Substitutions in an antibody Fv directed at a BclA C-terminal domain-containing protein

The starting design was an antibody Fv modelled against a BclA C-terminal domain-containing protein from Bacillota. Its heavy-chain CDRs lay across the target's strands and neighbouring loops, while CDR-L1 met a patch of loop residues. All structures and effects on binding were computed, not measured.

Target: MGTGIADPTGNITLSDPARIALEPGIYAISYQVSALLAASGFMQVSPYYNGSPHLEYGIYFMTGSGRTSAAGSVSFLIEVPARTVFTLTFNSPVRATEGTLTMVIFKLR

Starting design: VH: QVQLVESGGGVVRPGRSLRLSCAASGFTFRRHGMNWVRQAPGKGLEWVAYIFIVGSFIYYRDSVKGRFTISRDDSKNTLYLQMNSLRTEDTAVYYCARQGVPYKPEGQGEQYVDVWGLGTTVTVSS VL: DIVMTQSPLSLSVTPGEPASISCRSSQSPLESDVISYRDWYLQKPGHSPQLLIYLDSKRASGVPDRFSGSGSGTEYTLKISRVEAEDVGVYYCMQQHGVRLTFGQGTKLEIK

This is the structural model for those sequences.
Amino acid sequence: MGTGIADPTGNITLSDPARIALEPGIYAISYQVSALLAASGFMQVSPYYNGSPHLEYGIYFMTGSGRTSAAGSVSFLIEVPARTVFTLTFNSPVRATEGTLTMVIFKLR
Amino acid sequence: QVQLVESGGGVVRPGRSLRLSCAASGFTFRRHGMNWVRQAPGKGLEWVAYIFIVGSFIYYRDSVKGRFTISRDDSKNTLYLQMNSLRTEDTAVYYCARQGVPYKPEGQGEQYVDVWGLGTTVTVSS
Amino acid sequence: DIVMTQSPLSLSVTPGEPASISCRSSQSPLESDVISYRDWYLQKPGHSPQLLIYLDSKRASGVPDRFSGSGSGTEYTLKISRVEAEDVGVYYCMQQHGVRLTFGQGTKLEIK
Repeated sequence: MGTGIADPTGNITLSDPARIALEPGIYAISYQVSALLAASGFMQVSPYYNGSPHLEYGIYFMTGSGRTSAAGSVSFLIEVPARTVFTLTFNSPVRATEGTLTMVIFKLR
Repeated sequence: QVQLVESGGGVVRPGRSLRLSCAASGFTFRRHGMNWVRQAPGKGLEWVAYIFIVGSFIYYRDSVKGRFTISRDDSKNTLYLQMNSLRTEDTAVYYCARQGVPYKPEGQGEQYVDVWGLGTTVTVSS
Repeated sequence: DIVMTQSPLSLSVTPGEPASISCRSSQSPLESDVISYRDWYLQKPGHSPQLLIYLDSKRASGVPDRFSGSGSGTEYTLKISRVEAEDVGVYYCMQQHGVRLTFGQGTKLEIK
């Protein structure tokens, strides 16, 4: 039996990504991000774990003009060979507000 | 070691075209935003264009918009600048420049240009 | 358009003495929602530019601690506590505003 985190936060800003310690094992991870971008630009959300960024499991929003909302979700499996801290780093040329992160983590083995 | 090497510069007449290439090595090219920056003879640095990962977000300085096209081929680790309708004011050394991967375990990733290429010279004269 | 104005445009410095370069961002309409970062670059004679200071005050890898940066409001300053012969070249301030980069005119630093 492993530990799971079903919804670590429902009310965080995109400047405060979750930090989650994972012991060795195999995990199913699902996360959803929503935000309002203040101007035309983009937002990138990137997982970092096992010593590197994992853009293959990231979310990318691009906006046209003006203030716009965006949301994305992704689900994936990872192997953790040694204790790691799972984090989400955000990147944008413009300010983001009304950020919401929902994340579910299940340890499968 | 991280390295950026530009090529494709030369001497051309106004109104002609050139294509610049920037070969990247020593890092995971597809994870970085990339810039072109130029320097006219005896002058300072001037930003030209930006391209984000997967080639999806692109920005140009106003004076080249519509004439220049930035692109990337992640399978070849190569950045390109197609320069059409060249003018004498486009005469410069052209550098490609790497945007750092934004990473910060607690918060917004920090952005800065961290690696520059060797430069390739473009001369537009009649 | 944003203009970065450097002062002075050239310096002649005796080795071992301090140097200071300032940079001012113009009064232009700024989108309050666009994120900005400020950096310094050194271009040594015959070389491409290299990052010296980023995010106002952080030294790039391998940069000696005699280099320091600071910024407040529209102003941004690079200081060299003791100039050495290897410090010759042209110093550029730069502001990244969103994805757009704007460079100052450059400050040429010479020894003697």

H: and L: mark the binder's heavy and light chains, target residues have no prefix, and numbering is sequential along each chain. Initially, H:F52 and H:F57 shared a largely hydrophobic patch around F42, CDR-H3 reached R19, Y48 and N91, and the CDR-L1 backbone hydrogen-bonded to P93 and R95. Each mutant was built from and compared with the baseline, the best design up to that point.

(1) H:S56R/H:Y103N replaced a CDR-H2 serine hydrogen-bonded to Y60 and a CDR-H3 tyrosine resting against Y48. The pair seemed to leave predicted affinity intact, and the baseline was kept. The arginine only grazed M62 and the asparagine had no steady partner, but a new hydrogen bond from the H:G109 backbone to N91 may have compensated.

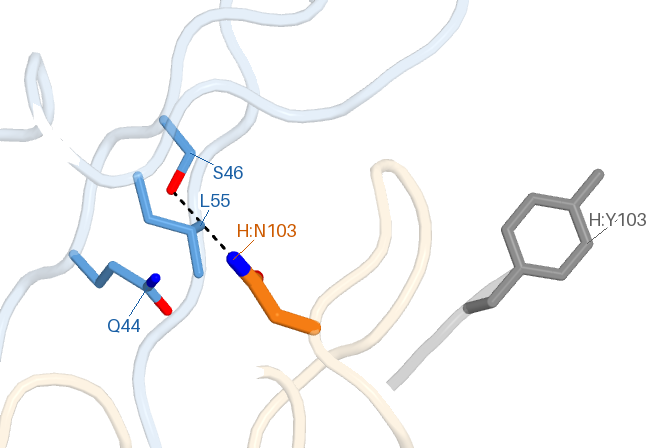
H:Y103N near Q44, S46 and L55, with the old binder overlaid on the new pose (old side chain gray, new orange, target residues blue). These views use one predicted model apiece and draw its polar contacts as dashes; the description keeps to bonds found in a majority of the models.

(2) H:V101T/H:E106A altered CDR-H3, where the valine brushed P53 and the glutamate formed a salt bridge with R19. Predicted binding moved in neither direction, and the pair was dropped. The threonine made no lasting contact and the alanine just reached L88, while H:Y103 gained a hydrogen bond to Q44. The salt bridge appeared dispensable.

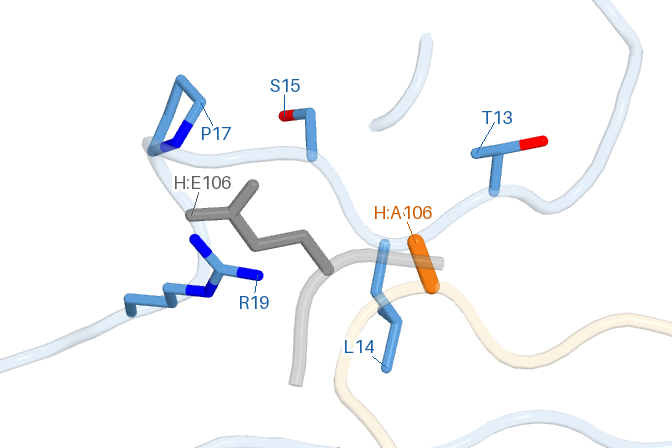
H:E106A with target residues S15, P17 and R19.

(3) H:G107I/H:Q111N changed a CDR-H3 glycine without a steady contact and a glutamine hydrogen-bonded to N91. Weaker binding was computed, and the baseline stood. The mutant could not be placed reliably on the target, so no contacts explained the loss. Isoleucine may have restricted the loop, or the shorter amide may have fallen short of N91.

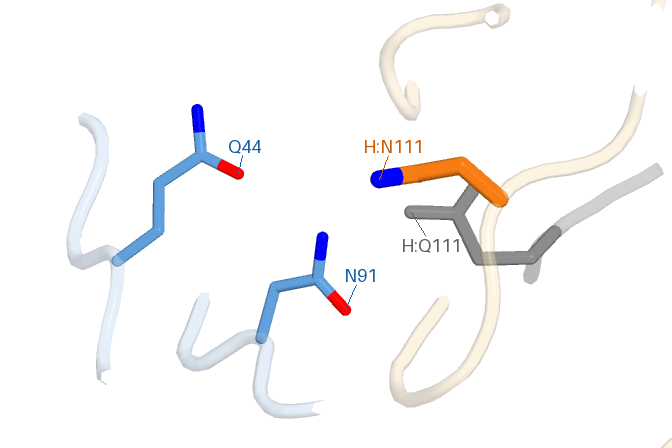
H:Q111N with target residues Q44 and N91.

(4) H:Q108A/L:I35D replaced a CDR-H3 glutamine that skimmed F90 and a CDR-L1 isoleucine that lay along P93, V94 and R95, its backbone bonded to that of P93. Modelled binding deteriorated, and the mutant was discarded. Its binding orientation was uncertain. A carboxylate would plausibly suit the nonpolar P93 and V94 poorly, although neither substitution was tested alone.

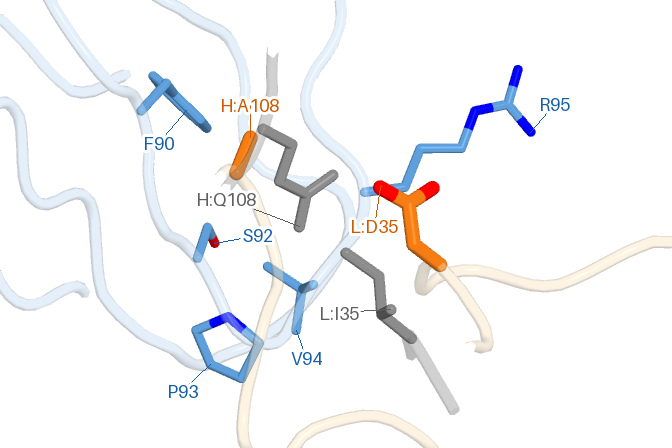
H:Q108A/L:I35D with target residues F90, P93, V94 and R95.

(5) H:K104A/L:D33H removed a CDR-H3 lysine in marginal contact with T89 and a CDR-L1 aspartate that touched A38 and shared a main-chain hydrogen bond with R95. The change decreased predicted affinity and was not kept. No dependable model of the complex emerged, leaving the cause unresolved.

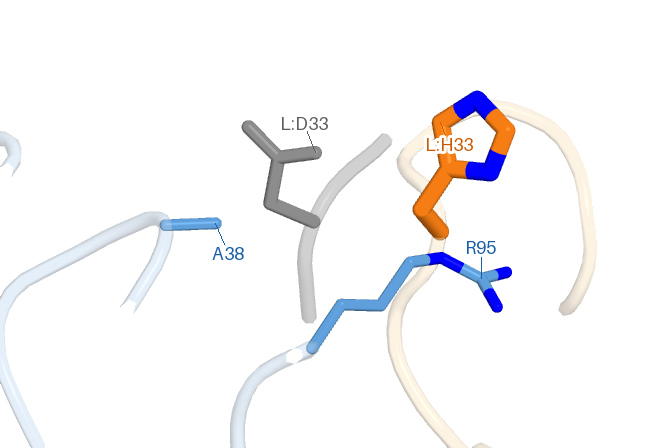
L:D33H near A38 and R95, with the mutant overlaid on the earlier design's pose.

(6) L:S32E/L:G98N involved a CDR-L1 serine whose backbone bonded to R95 and a CDR-L3 glycine at the fringe of P93. Affinity appeared unaffected in the model, so the baseline remained. The glutamate kept the hydrogen bond, as might be expected for a main-chain interaction, and the asparagine only brushed S40, P93 and V94.

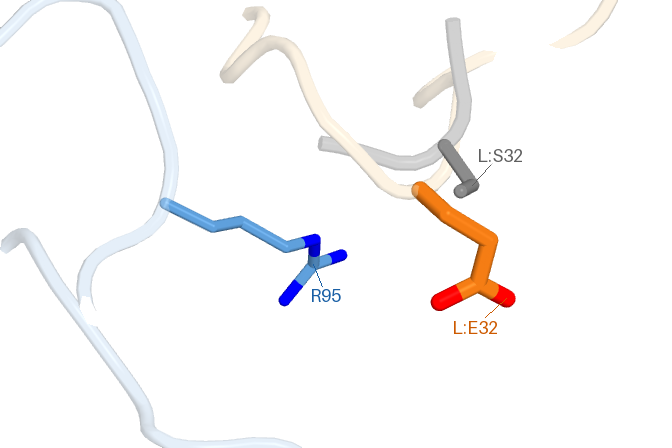
L:S32E with target residue R95.

(7) H:F52L/H:P102A exchanged the CDR-H2 phenylalanine seated against F42, Q44 and Y60, and a CDR-H3 proline lying on N91. The predicted trend in binding was flat, and neither substitution was retained. The Fv shifted, with leucine holding only F42 and alanine losing N91. A new contact between H:Y103 and T89 may have offset these losses.

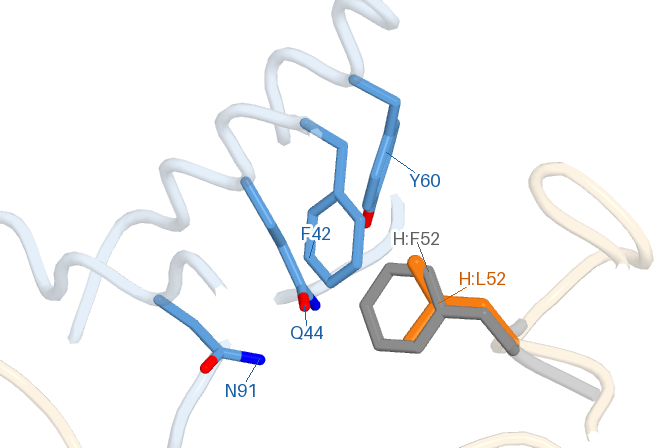
H:F52L with target residues F42, Q44, Y60 and N91.

(8) H:F52V/H:S56M replaced the same phenylalanine and the serine bonded to Y60. Computed binding was essentially unaltered, as was the baseline. Valine still met F42, methionine skimmed M62, and H:Y59 came against F42. Smaller hydrophobic residues thus seemed tolerable at H:52, perhaps because F42 stayed covered.

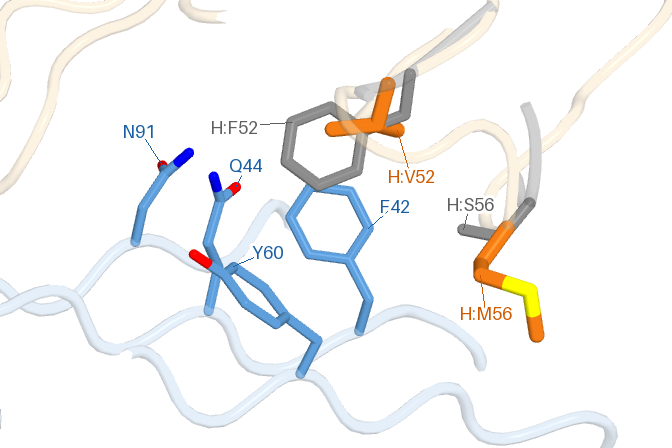
H:F52V/H:S56M with target residues F42, Q44, Y60 and N91.

(9) H:E106G/L:V34Y removed the glutamate paired with R19 and enlarged a CDR-L1 valine that scarcely reached P93 and V94. Predicted binding improved greatly, and this mutant became the baseline. The tyrosine settled against A39 and V94, while H:G106 and H:G107 formed main-chain hydrogen bonds with L88 and F90, respectively. The L:P29 backbone also bonded to R95. Glycine probably let CDR-H3 align with the target strand as the aromatic ring covered more nonpolar surface, but their contributions were not separated.

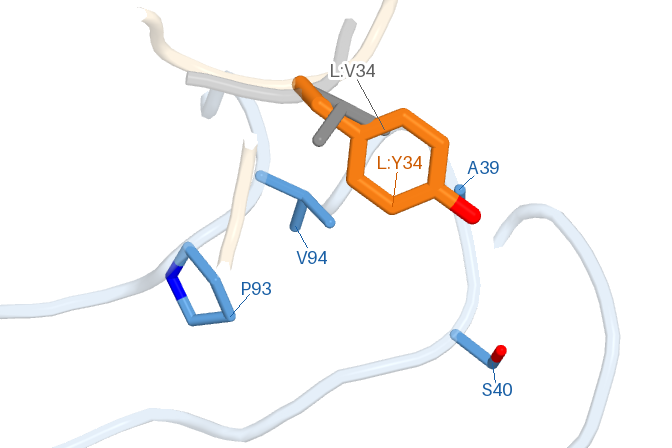
L:V34Y with target residues A39, S40, P93 and V94.

(10) H:Y103L/H:G109D changed the tyrosine against Y48 and a CDR-H3 glycine whose backbone now paired with that of F90. The change sharply decreased expected affinity and was rejected. Leucine only grazed Y48 and P53. Aspartate kept the F90 bond, but the hydrogen bonds from H:G106 to L88 and H:Q108 to S92 disappeared, suggesting a poorer fit of the loop along the strand.

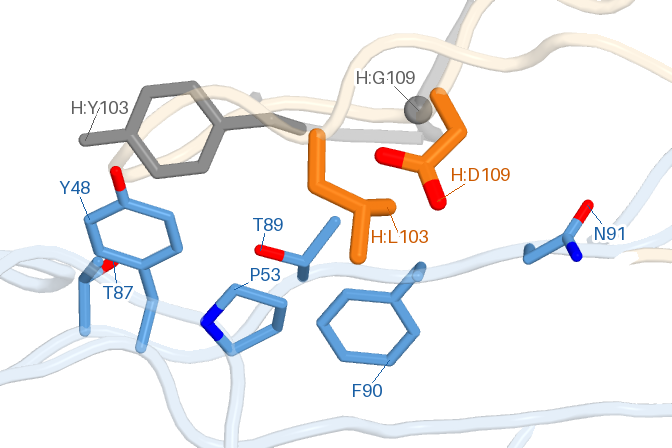
H:Y103L/H:G109D with target residues Y48, P53, T89 and F90.

(11) H:F52W/L:G98R enlarged the phenylalanine contacting F42, Q44 and Y60 and the glycine bordering P93. The pair seemed to diminish modelled affinity severely, and the baseline was kept. Tryptophan lay against F42 and M62, and arginine found no stable partner. H:V54 left Y60, and H:G106 and H:G107 lost their strand pairing. The bulkier ring may have displaced the heavy-chain loops, although the arginine could also have contributed.

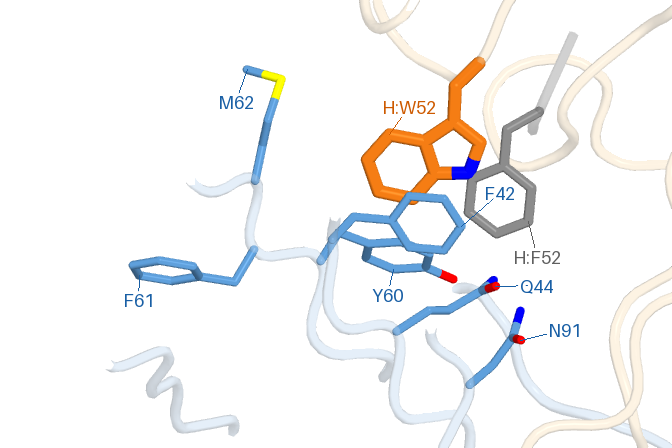
H:F52W with target residues F42, Q44, Y60 and M62.

(12) H:Y103I/H:G109I put isoleucines in place of the tyrosine on Y48 and the glycine bonded to F90. Predicted binding moved steeply downward, and the mutant was set aside. H:I103 hardly reached Y48, and H:I109 leaned on N91 without the F90 bond. The H:K104 backbone also lost its bond to T89. A β-branched residue at H:109 probably disfavoured the conformation that glycine allowed, though loss of the tyrosine may have mattered too.

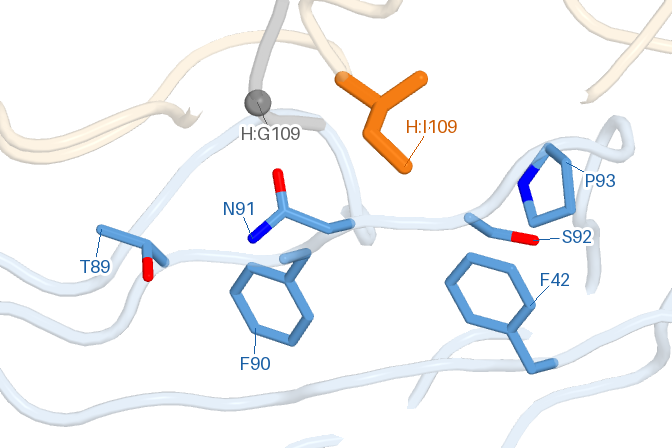
H:G109I with target residues T89, F90, N91 and S92.

(13) H:G107F/H:G109S added side chains to the glycines paired with the F90 backbone. The calculation gave weaker binding, and the baseline stood. Phenylalanine rested against F90 and S92, serine brushed N91 and S92, and neither kept its main-chain bond. H:Q108 paired with F90 and S92 instead, suggesting that the loop had slipped into a less favourable alignment.

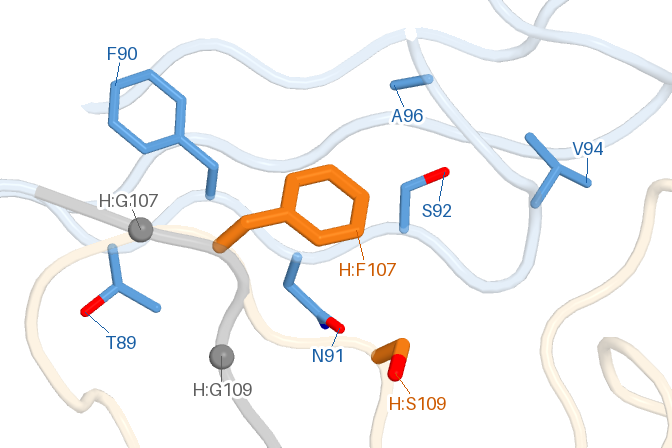
H:G107F/H:G109S with target residues F90, N91 and S92.

(14) H:P102D/L:I35Y replaced the proline on N91 and the isoleucine along P93, V94 and R95. Modelled binding improved, and both substitutions entered the baseline. Tyrosine preserved the backbone bond to P93 and lay against V94 and R95. Aspartate had no steady contact, but H:V101 took over N91, and H:Y103 moved from Y48 to P53 and L55. The gain could have come from the broad ring in CDR-L1, the rearranged CDR-H3, or both.

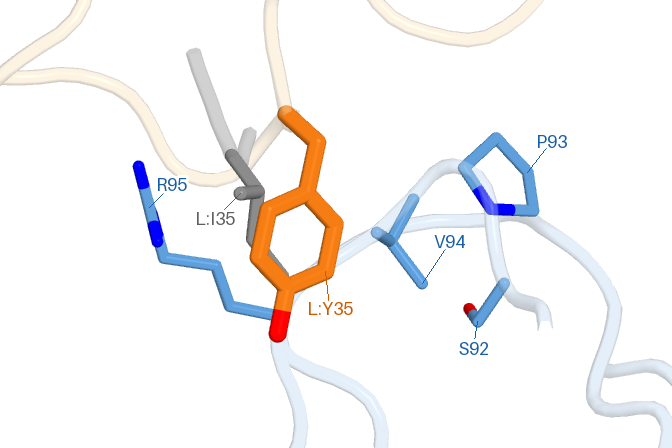
L:I35Y with target residues S92, P93, V94 and R95.

(15) H:F52Y/H:G109K added a hydroxyl to the ring against F42, Q44 and Y60 and replaced the glycine paired with F90. The change greatly decreased predicted affinity and was not adopted. Tyrosine hydrogen-bonded to Q44 and N91, but both it and H:V54 lost Y60. Lysine lay against T89 without the F90 bond. The added polar contacts apparently could not make up for the lost packing and backbone pairing.

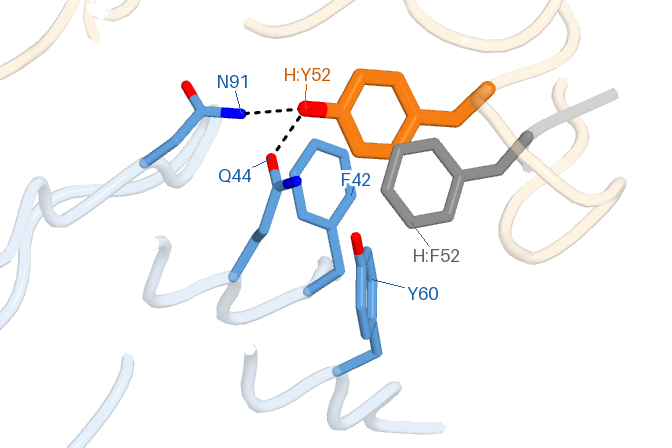
H:F52Y with target residues F42, Q44, Y60 and N91.

(16) H:R31K/H:H32Y altered CDR-H1, where the arginine touched L55 and bonded to the P53 backbone, and the histidine had no persistent contact. Computed affinity seemed to remain intact, and the baseline was retained. Lysine kept only the L55 contact and the new tyrosine did not engage the target, suggesting that the P53 bond mattered little.

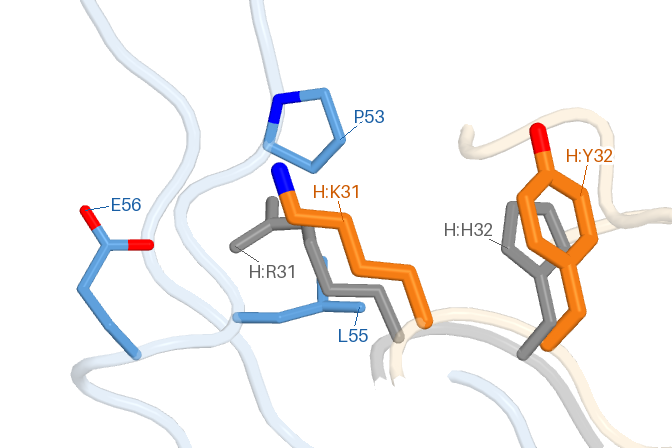
H:R31K/H:H32Y with target residues P53, L55 and E56.

The best design overall was mutant 14, which carried H:P102D/H:E106G/L:V34Y/L:I35Y. It was predicted to bind far better than the starting design, and its interface was modelled with confidence.

Final design: VH: QVQLVESGGGVVRPGRSLRLSCAASGFTFRRHGMNWVRQAPGKGLEWVAYIFIVGSFIYYRDSVKGRFTISRDDSKNTLYLQMNSLRTEDTAVYYCARQGVDYKPGGQGEQYVDVWGLGTTVTVSS VL: DIVMTQSPLSLSVTPGEPASISCRSSQSPLESDYYSYRDWYLQKPGHSPQLLIYLDSKRASGVPDRFSGSGSGTEYTLKISRVEAEDVGVYYCMQQHGVRLTFGQGTKLEIK

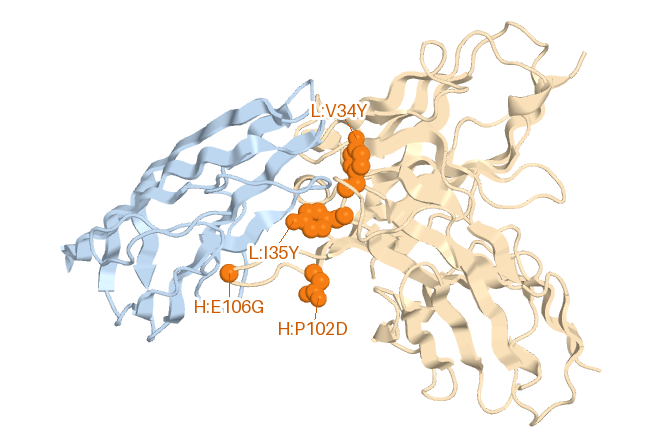
The whole final complex, with the target pale blue, the binder pale orange and side chains that differ from the start as orange spheres.

The predictions favoured a binder whose CDR-H3 backbone ran along the target strand from L88 to F90, with glycine at H:106, H:107 and H:109. Every mutant that replaced H:G107 or H:G109 fared worse, although each carried a second substitution. In CDR-L1, the preferred design placed tyrosines at L:34 and L:35 over A39, V94 and R95 while keeping the backbone bonds to P93 and R95. The patch formed by F42, Y60 and M62 was suited by hydrophobic CDR-H2 residues, notably H:F52, H:V54 and H:F57. Leucine and valine were tolerated at H:52 in the starting background.

The R19 salt bridge and the side-chain hydrogen bonds of H:R31 and H:S56 appeared expendable. On the evidence of paired substitutions, the predictions argued against tryptophan or tyrosine at H:52, aspartate at L:35, histidine at L:33 and a shortened H:Q111, and most consistently against side chains on the glycines that paired with the target strand.